The target is an RES domain-containing protein from Opitutae.

Target sequence: MNFRLDYNRSAFAIFEVTFFGGLTPTWREESGFPAIYATEQEAQIEIAEMLILQLGQFIAGEREFDDAQSISDFILPVKVWSDGSIETERGRRFGAEPW

Starting binder: SELIEMLVELIELIKEANESDDEEYLKEARELAKEINEKYNPDGRFKVRVYRDDKHKGKPRYKIIFILGGSKPLVIHPYDDIEDVKKKLEKLLQ

Structure prediction before any mutation:
């Protein structure tokens, strides 16, 4: 093969609900690309570990109680492109975002 | 309206908190959110929260969580277009 299309592979990513009613990735790598997980359970564990961390910060006096609460996190199946962007089943593609 | 003006100020404070190392912006944002909730949400039907999002590796990002009635919490991203946010707020708070 002398020309290579971007690879598609299946994975999971974690999303939040936007003010405008859509979903957008929340866990992101330092590069700004969405974090991806091989299984739904790995994504669930990440959500659980973050909640434990936030509650621990509250207990230690480092975070306000309301700020330590979970928000709506959605795990969705995605396809992953070779550049690191992800695509939902509805065809929406998400790349890197700046801070 | 005064409520929408306060919410817009909150968004601007959060944007500054994300762009600056000065913790005063975050402190002011949390105080303003508390004022909004106390003034406009005494029975819990409307609430805003300043949320520290540690999910972006590199540095935390602060966001606004907006809750109206029994709806799901909605996230106002600090880089959302402020005029689009205002228009939606005006519609939701009619």

All structures and binding changes described here come from computational prediction, with nothing measured in the lab.

The first step is Y51W/D80G. The binder's Y51, on its first strand, hydrogen-bonds to target Q54 and lies against target I71, while its loop residue D80 rests on target F20. The variant is predicted to reduce binding sharply relative to the starting design, which remains the incumbent. It cannot be placed reliably on the target. Tryptophan lacks the tyrosine hydroxyl and glycine has no side chain to offer F20, so either change could be responsible.

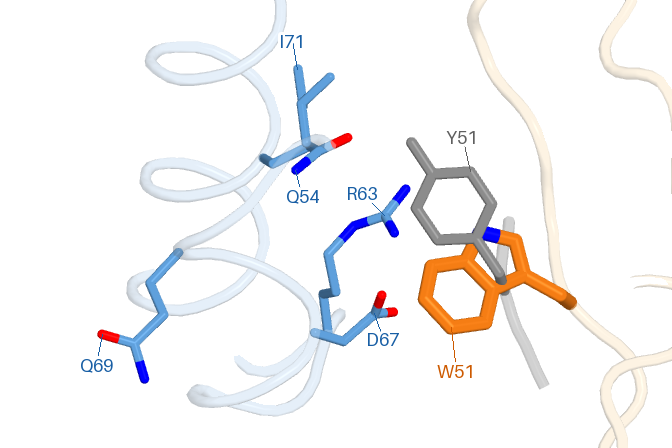
Y51W near target Q54, R63, D67 and I71, with the old side chain gray, the new one orange and target residues blue. Dashes in these pictures mark polar contacts in a single prediction; a bond that most other predictions lack is treated as absent in the text.

Next is K57H/L89I. The binder's loop residue K57 forms a salt bridge with target E29, touches E30 and pairs its backbone with R28; its L89, on the third helix, meets target F19. With these changes, the modelled complex forms about as readily, and the incumbent stays. H57 still touches E29 and E30 but loses the salt bridge and backbone bond, suggesting that neither matters much. I89 keeps a hydrophobic contact with F19.

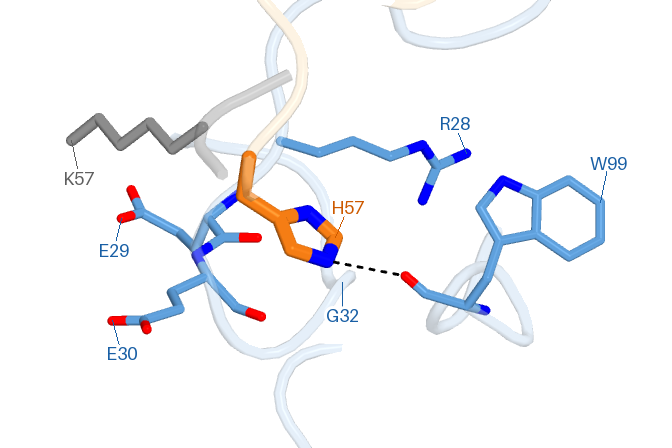
K57H beside target R28, E29 and E30.

In R52D/K55M, the binder's R52, on the first strand, lies against target R63 despite their like charges and hydrogen-bonds to it through its own backbone. Its loop residue K55 touches target T26, W27 and M50, bonds to the R28 backbone and forms a salt bridge with D73. Carrying both changes, the binder is impaired in predicted binding, and the pair is dropped. No dependable pose emerges, though methionine necessarily gives up the charge pairing with D73.

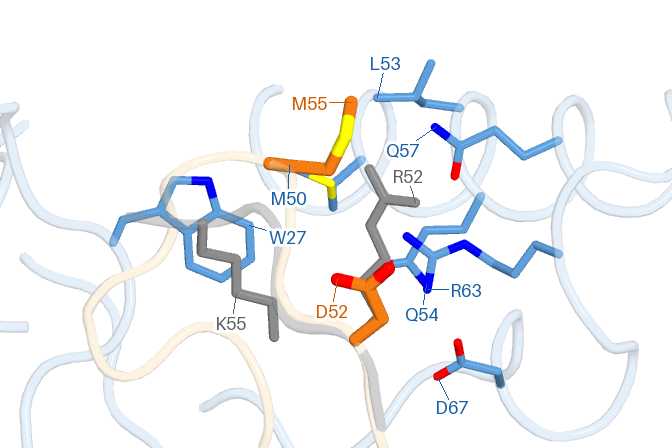
K55M/R52D overlaid on the earlier design's pose, among target W27, M50, R63 and D67.

R52Q/D53N alters that same arginine and the binder's loop residue D53, which sits near the like-charged target E16. Predicted recognition of the target is poorer than in the incumbent, which stands. The pose is again uncertain. Removing apparent repulsions has not helped, perhaps because the long arginine supplies useful packing, although it is never changed alone.

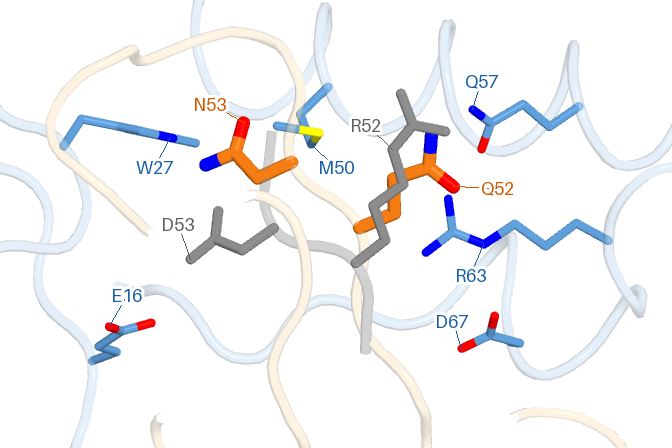
R52Q/D53N with target E16, Q57, R63 and D67.

V75I/D84L follows. The binder's V75, on the third strand, touches target E16 and pairs its backbone with F19; its D84, on the third helix, contacts target F20. The predicted binding outlook is neutral, so neither change is kept. I75 preserves the valine's contacts and also reaches target I71, and L84 stays against F20. Isoleucine, β-branched like valine, probably suits the strand equally well.

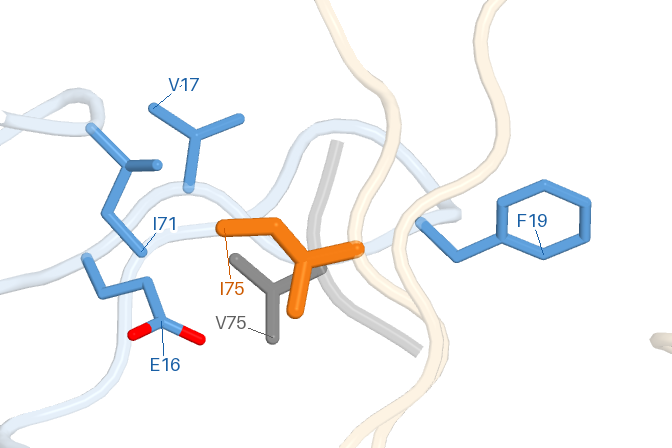
V75I among target E16, V17, F19 and I71.

L92A shortens a leucine on the binder's third helix that leans on target F19. The computed effect is to reduce binding, and the leucine is retained. The variant has no well-defined placement on the target. Alanine is probably too small to cover the aromatic ring, and it may also loosen the binder's own packing.

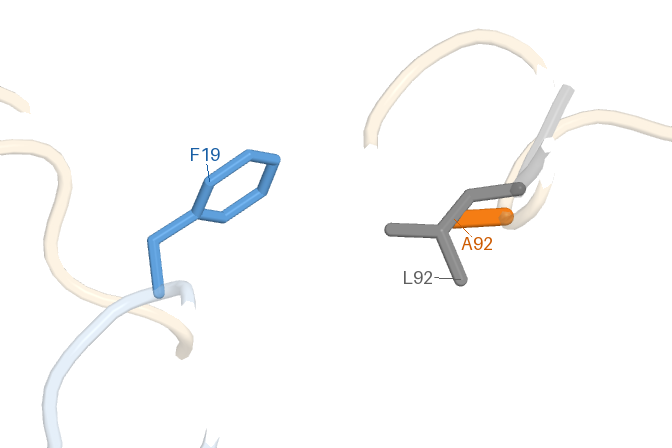
L92A overlaid on the earlier design's pose, beside target F19.

K15R/Y51K combines a position on the binder's first helix that makes no lasting target contact with the tyrosine that meets target Q54 and I71. With this pair, the complex is expected to form more readily, and the variant becomes the incumbent. K51 keeps a hydrogen bond to Q54, forms a salt bridge with target D67 and bonds to the backbone of D67 and S70. A flexible, positively charged side chain seems well matched to this cluster of oxygens, even with target R63 nearby. R15 still makes no lasting contact, so the lysine is the likelier contributor, though the two are not separated.

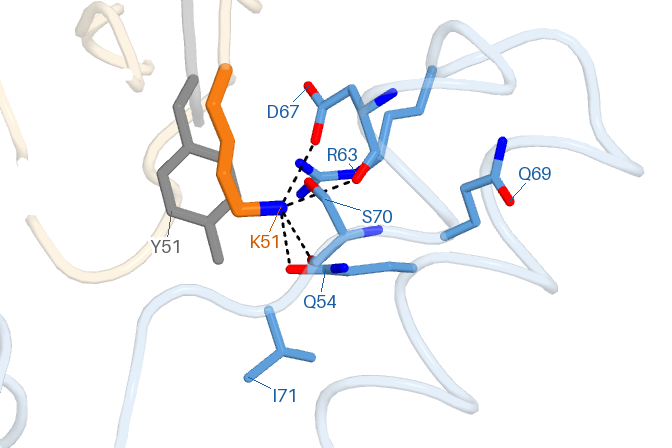
Y51K among target Q54, R63, D67 and S70.

Then comes R49I/R61P. The binder's R49, on the first strand, bonds to the backbone of target D66 and lies against D66 and S70; its loop residue R61 by now has no persistent target contact. Carrying these changes, the binder is improved in predicted binding and takes over as incumbent. I49 loses the hydrogen bond but keeps the packing, and P61 stays clear of the target. Elsewhere, binder H56, I65 and V75 gain contacts with target T26, S72 and T18, respectively. Isoleucine may steady the strand, or proline the loop, but the credit cannot be divided.

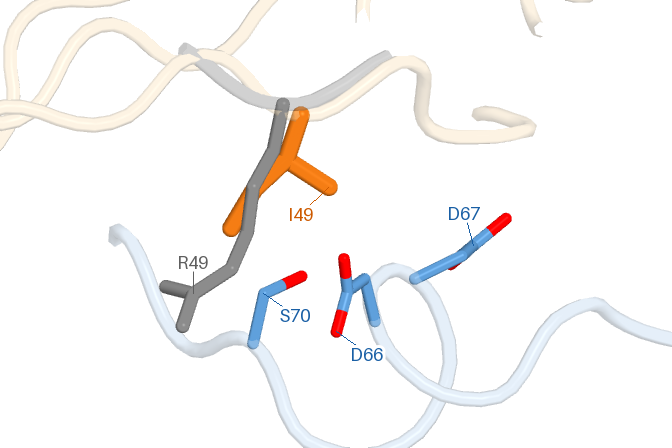
R49I beside target D66, D67 and S70.

K51N/V75K alters the binder's lysine at target Q54, D67 and S70, and its valine, which now touches target E16 and T18 and pairs with the V17 and F19 backbone. Modelled recognition is far poorer than in the incumbent, and the variant is discarded. N51 makes only a hydrogen bond to D67. K75 gains a salt bridge with E16 but loses the V17 pairing, and binder K63 loses its own bridge to E16. The new charge pair thus seems merely to replace an old one while other bonds are lost.

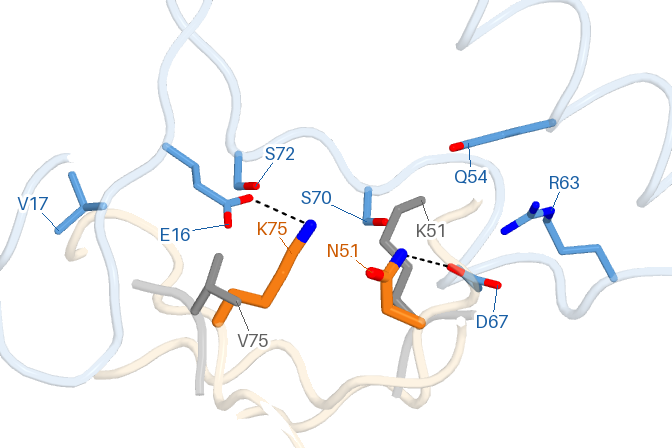
V75K/K51N with target E16, V17, Q54, D67 and S70.

D80T/D84E replaces the binder aspartates that rest on target F20. The predicted outlook for binding is essentially unchanged, and the incumbent holds. Both new residues still touch F20, and such modest polar substitutions probably offer the ring little that is new.

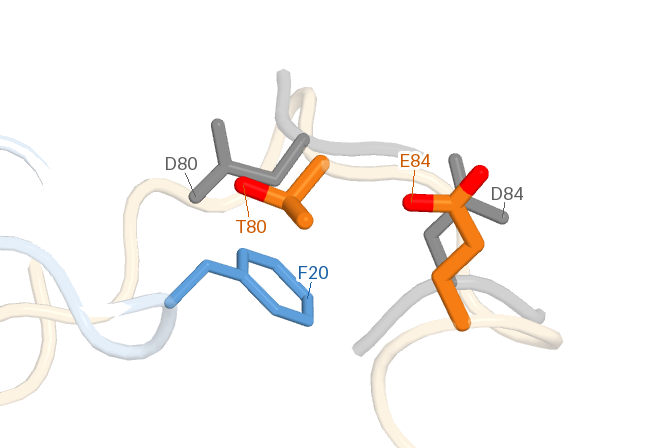
D84E/D80T around target F20.

D80Y changes only the loop aspartate next to target F20. It is predicted to improve binding, giving a new incumbent. Y80 lies against F20, and an aromatic ring is plausibly a better partner for phenylalanine than a carboxylate is. Binder K55 and V85 also regain contact with target T26 and F19, respectively, although the binder loses a contact with T18 and a hydrogen bond to the F19 backbone.

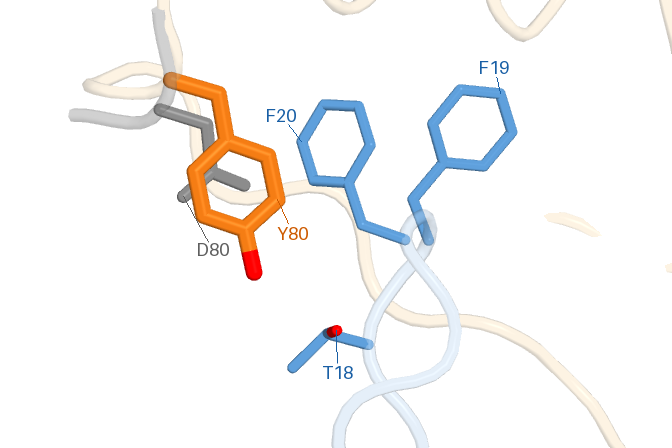
D80Y near target T18, F19 and F20.

In I65Q/V75R, the binder's I65, on the second strand, touches target S72, and its V75 meets target E16 while pairing with V17 and F19. The modelled complex forms much less readily, so both changes are set aside. Q65 hydrogen-bonds to target S70 and S72, and R75 keeps the backbone pairing but leaves E16. The added hydrogen bonds apparently do not compensate for replacing branched hydrophobic residues on these strands.

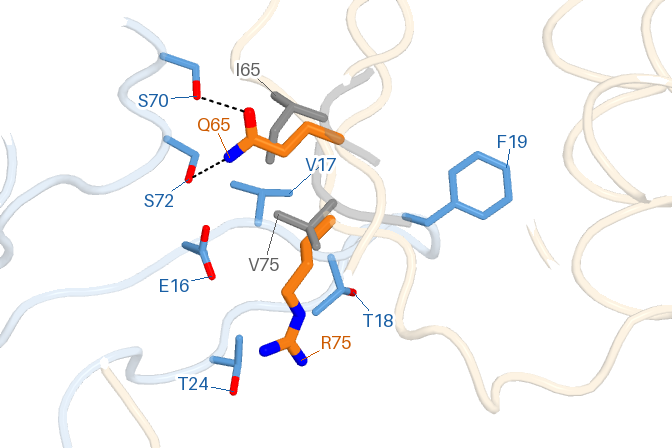
V75R/I65Q with target E16, V17, F19, S70 and S72.

K72L/K88Q concerns a binder loop lysine against target F74 and a third-helix lysine against target F19 and F20. Carrying the pair, the binder is about unchanged in predicted binding, and the incumbent remains. L72 only grazes target V17, so the F74 contact looks dispensable. Q88 still covers both rings and adds a hydrogen bond to the F19 backbone.

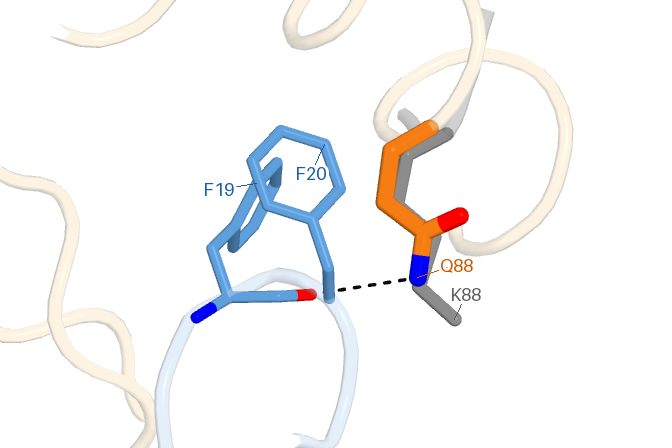
K88Q beside target F19 and F20.

K51G/K57Y removes the binder side chain that engages target Q54, D67 and S70, and alters a loop lysine that no longer holds any target contact. Predicted recognition falls far below that of the incumbent, which is kept. G51 scarcely reaches D67, and neighboring binder R52 loses contacts with target E62 and R63, while Y57 picks up target E30. The missing lysine interactions are the likeliest cause.

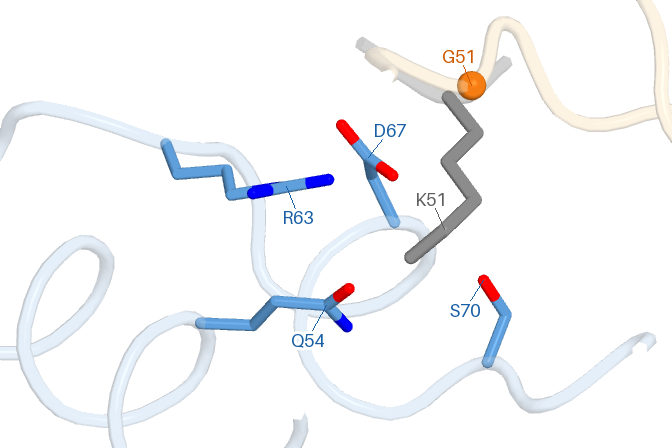
K51G with target Q54, R63, D67 and S70.

K51E/V85T reverses the charge facing target D67 and alters a valine on the binder's third helix that touches target F19 and F20. The computed binding outlook is strongly negative, and neither change is adopted. E51 still touches D67 and bonds to target S70, but the salt bridge and the bond to Q54 are gone. T85 keeps only F19. Opposing carboxylates probably cost binding, and a more polar neighbor for the rings may add to the loss.

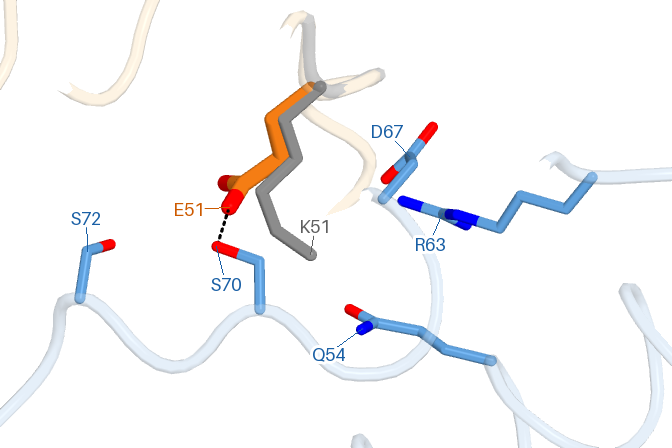
K51E facing target Q54, R63, D67 and S70.

V75P/L92I changes the binder valine paired with target V17 and F19, and the leucine against F19. The variant is predicted to reduce binding greatly, leaving the incumbent in place. I92 still meets F19, but binder F66 no longer does. P75 touches target E16 and loses the backbone pairing altogether. Proline has no amide hydrogen to donate and fits strands poorly, which makes it the main suspect.

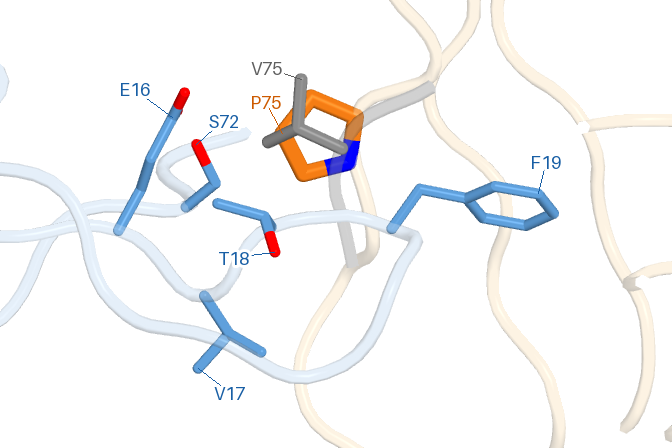
V75P beside target E16, V17, T18 and F19.

The best design carries K15R/R49I/Y51K/R61P/D80Y. It is predicted to bind far better than the starting design, with a confidently modelled interface.

Final binder: SELIEMLVELIELIREANESDDEEYLKEARELAKEINEKYNPDGRFKVIVKRDDKHKGKPPYKIIFILGGSKPLVIHPYYDIEDVKKKLEKLLQ

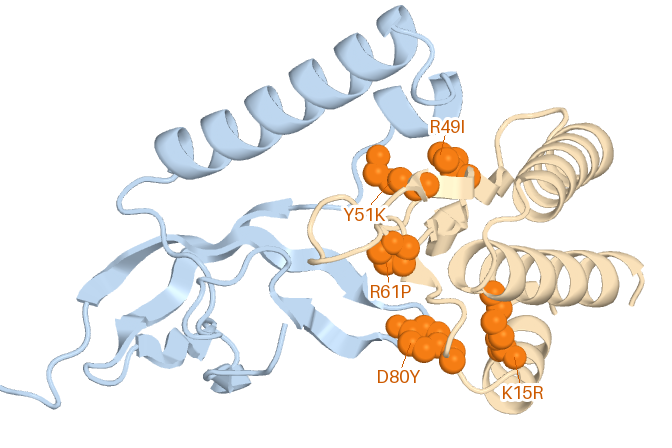
The final complex, with the target pale blue, the binder pale orange and side chains that differ from the start shown as orange spheres.

The predictions favor a binder that wraps target F19 and F20 in hydrophobic surface. Binder F66, L74, I76, V85, L89 and L92 surround F19, and Y80 offers F20 an aromatic partner. Shrinking position 92 to alanine is disfavored, whereas binder positions 84 and 88 accept some variety. Position 75 appears to need a β-branched hydrophobic residue, valine or isoleucine, with its backbone paired to the target around V17 and F19. Variants with lysine, arginine or proline there all fare much worse in the models, though each carries a second change.

On the polar side, the predictions favor lysine at binder position 51, reaching target Q54, D67 and S70; every variant that replaces it with something shorter or acidic is expected to bind far less well. They also favor keeping binder R52 against target R63, K55 paired with target D73, and isoleucines at 49 and 65 near target S70 and S72, though this evidence too comes from paired changes. What to avoid is trading established packing or backbone pairing for a new salt bridge, an extra hydrogen bond or relief from an apparent charge repulsion.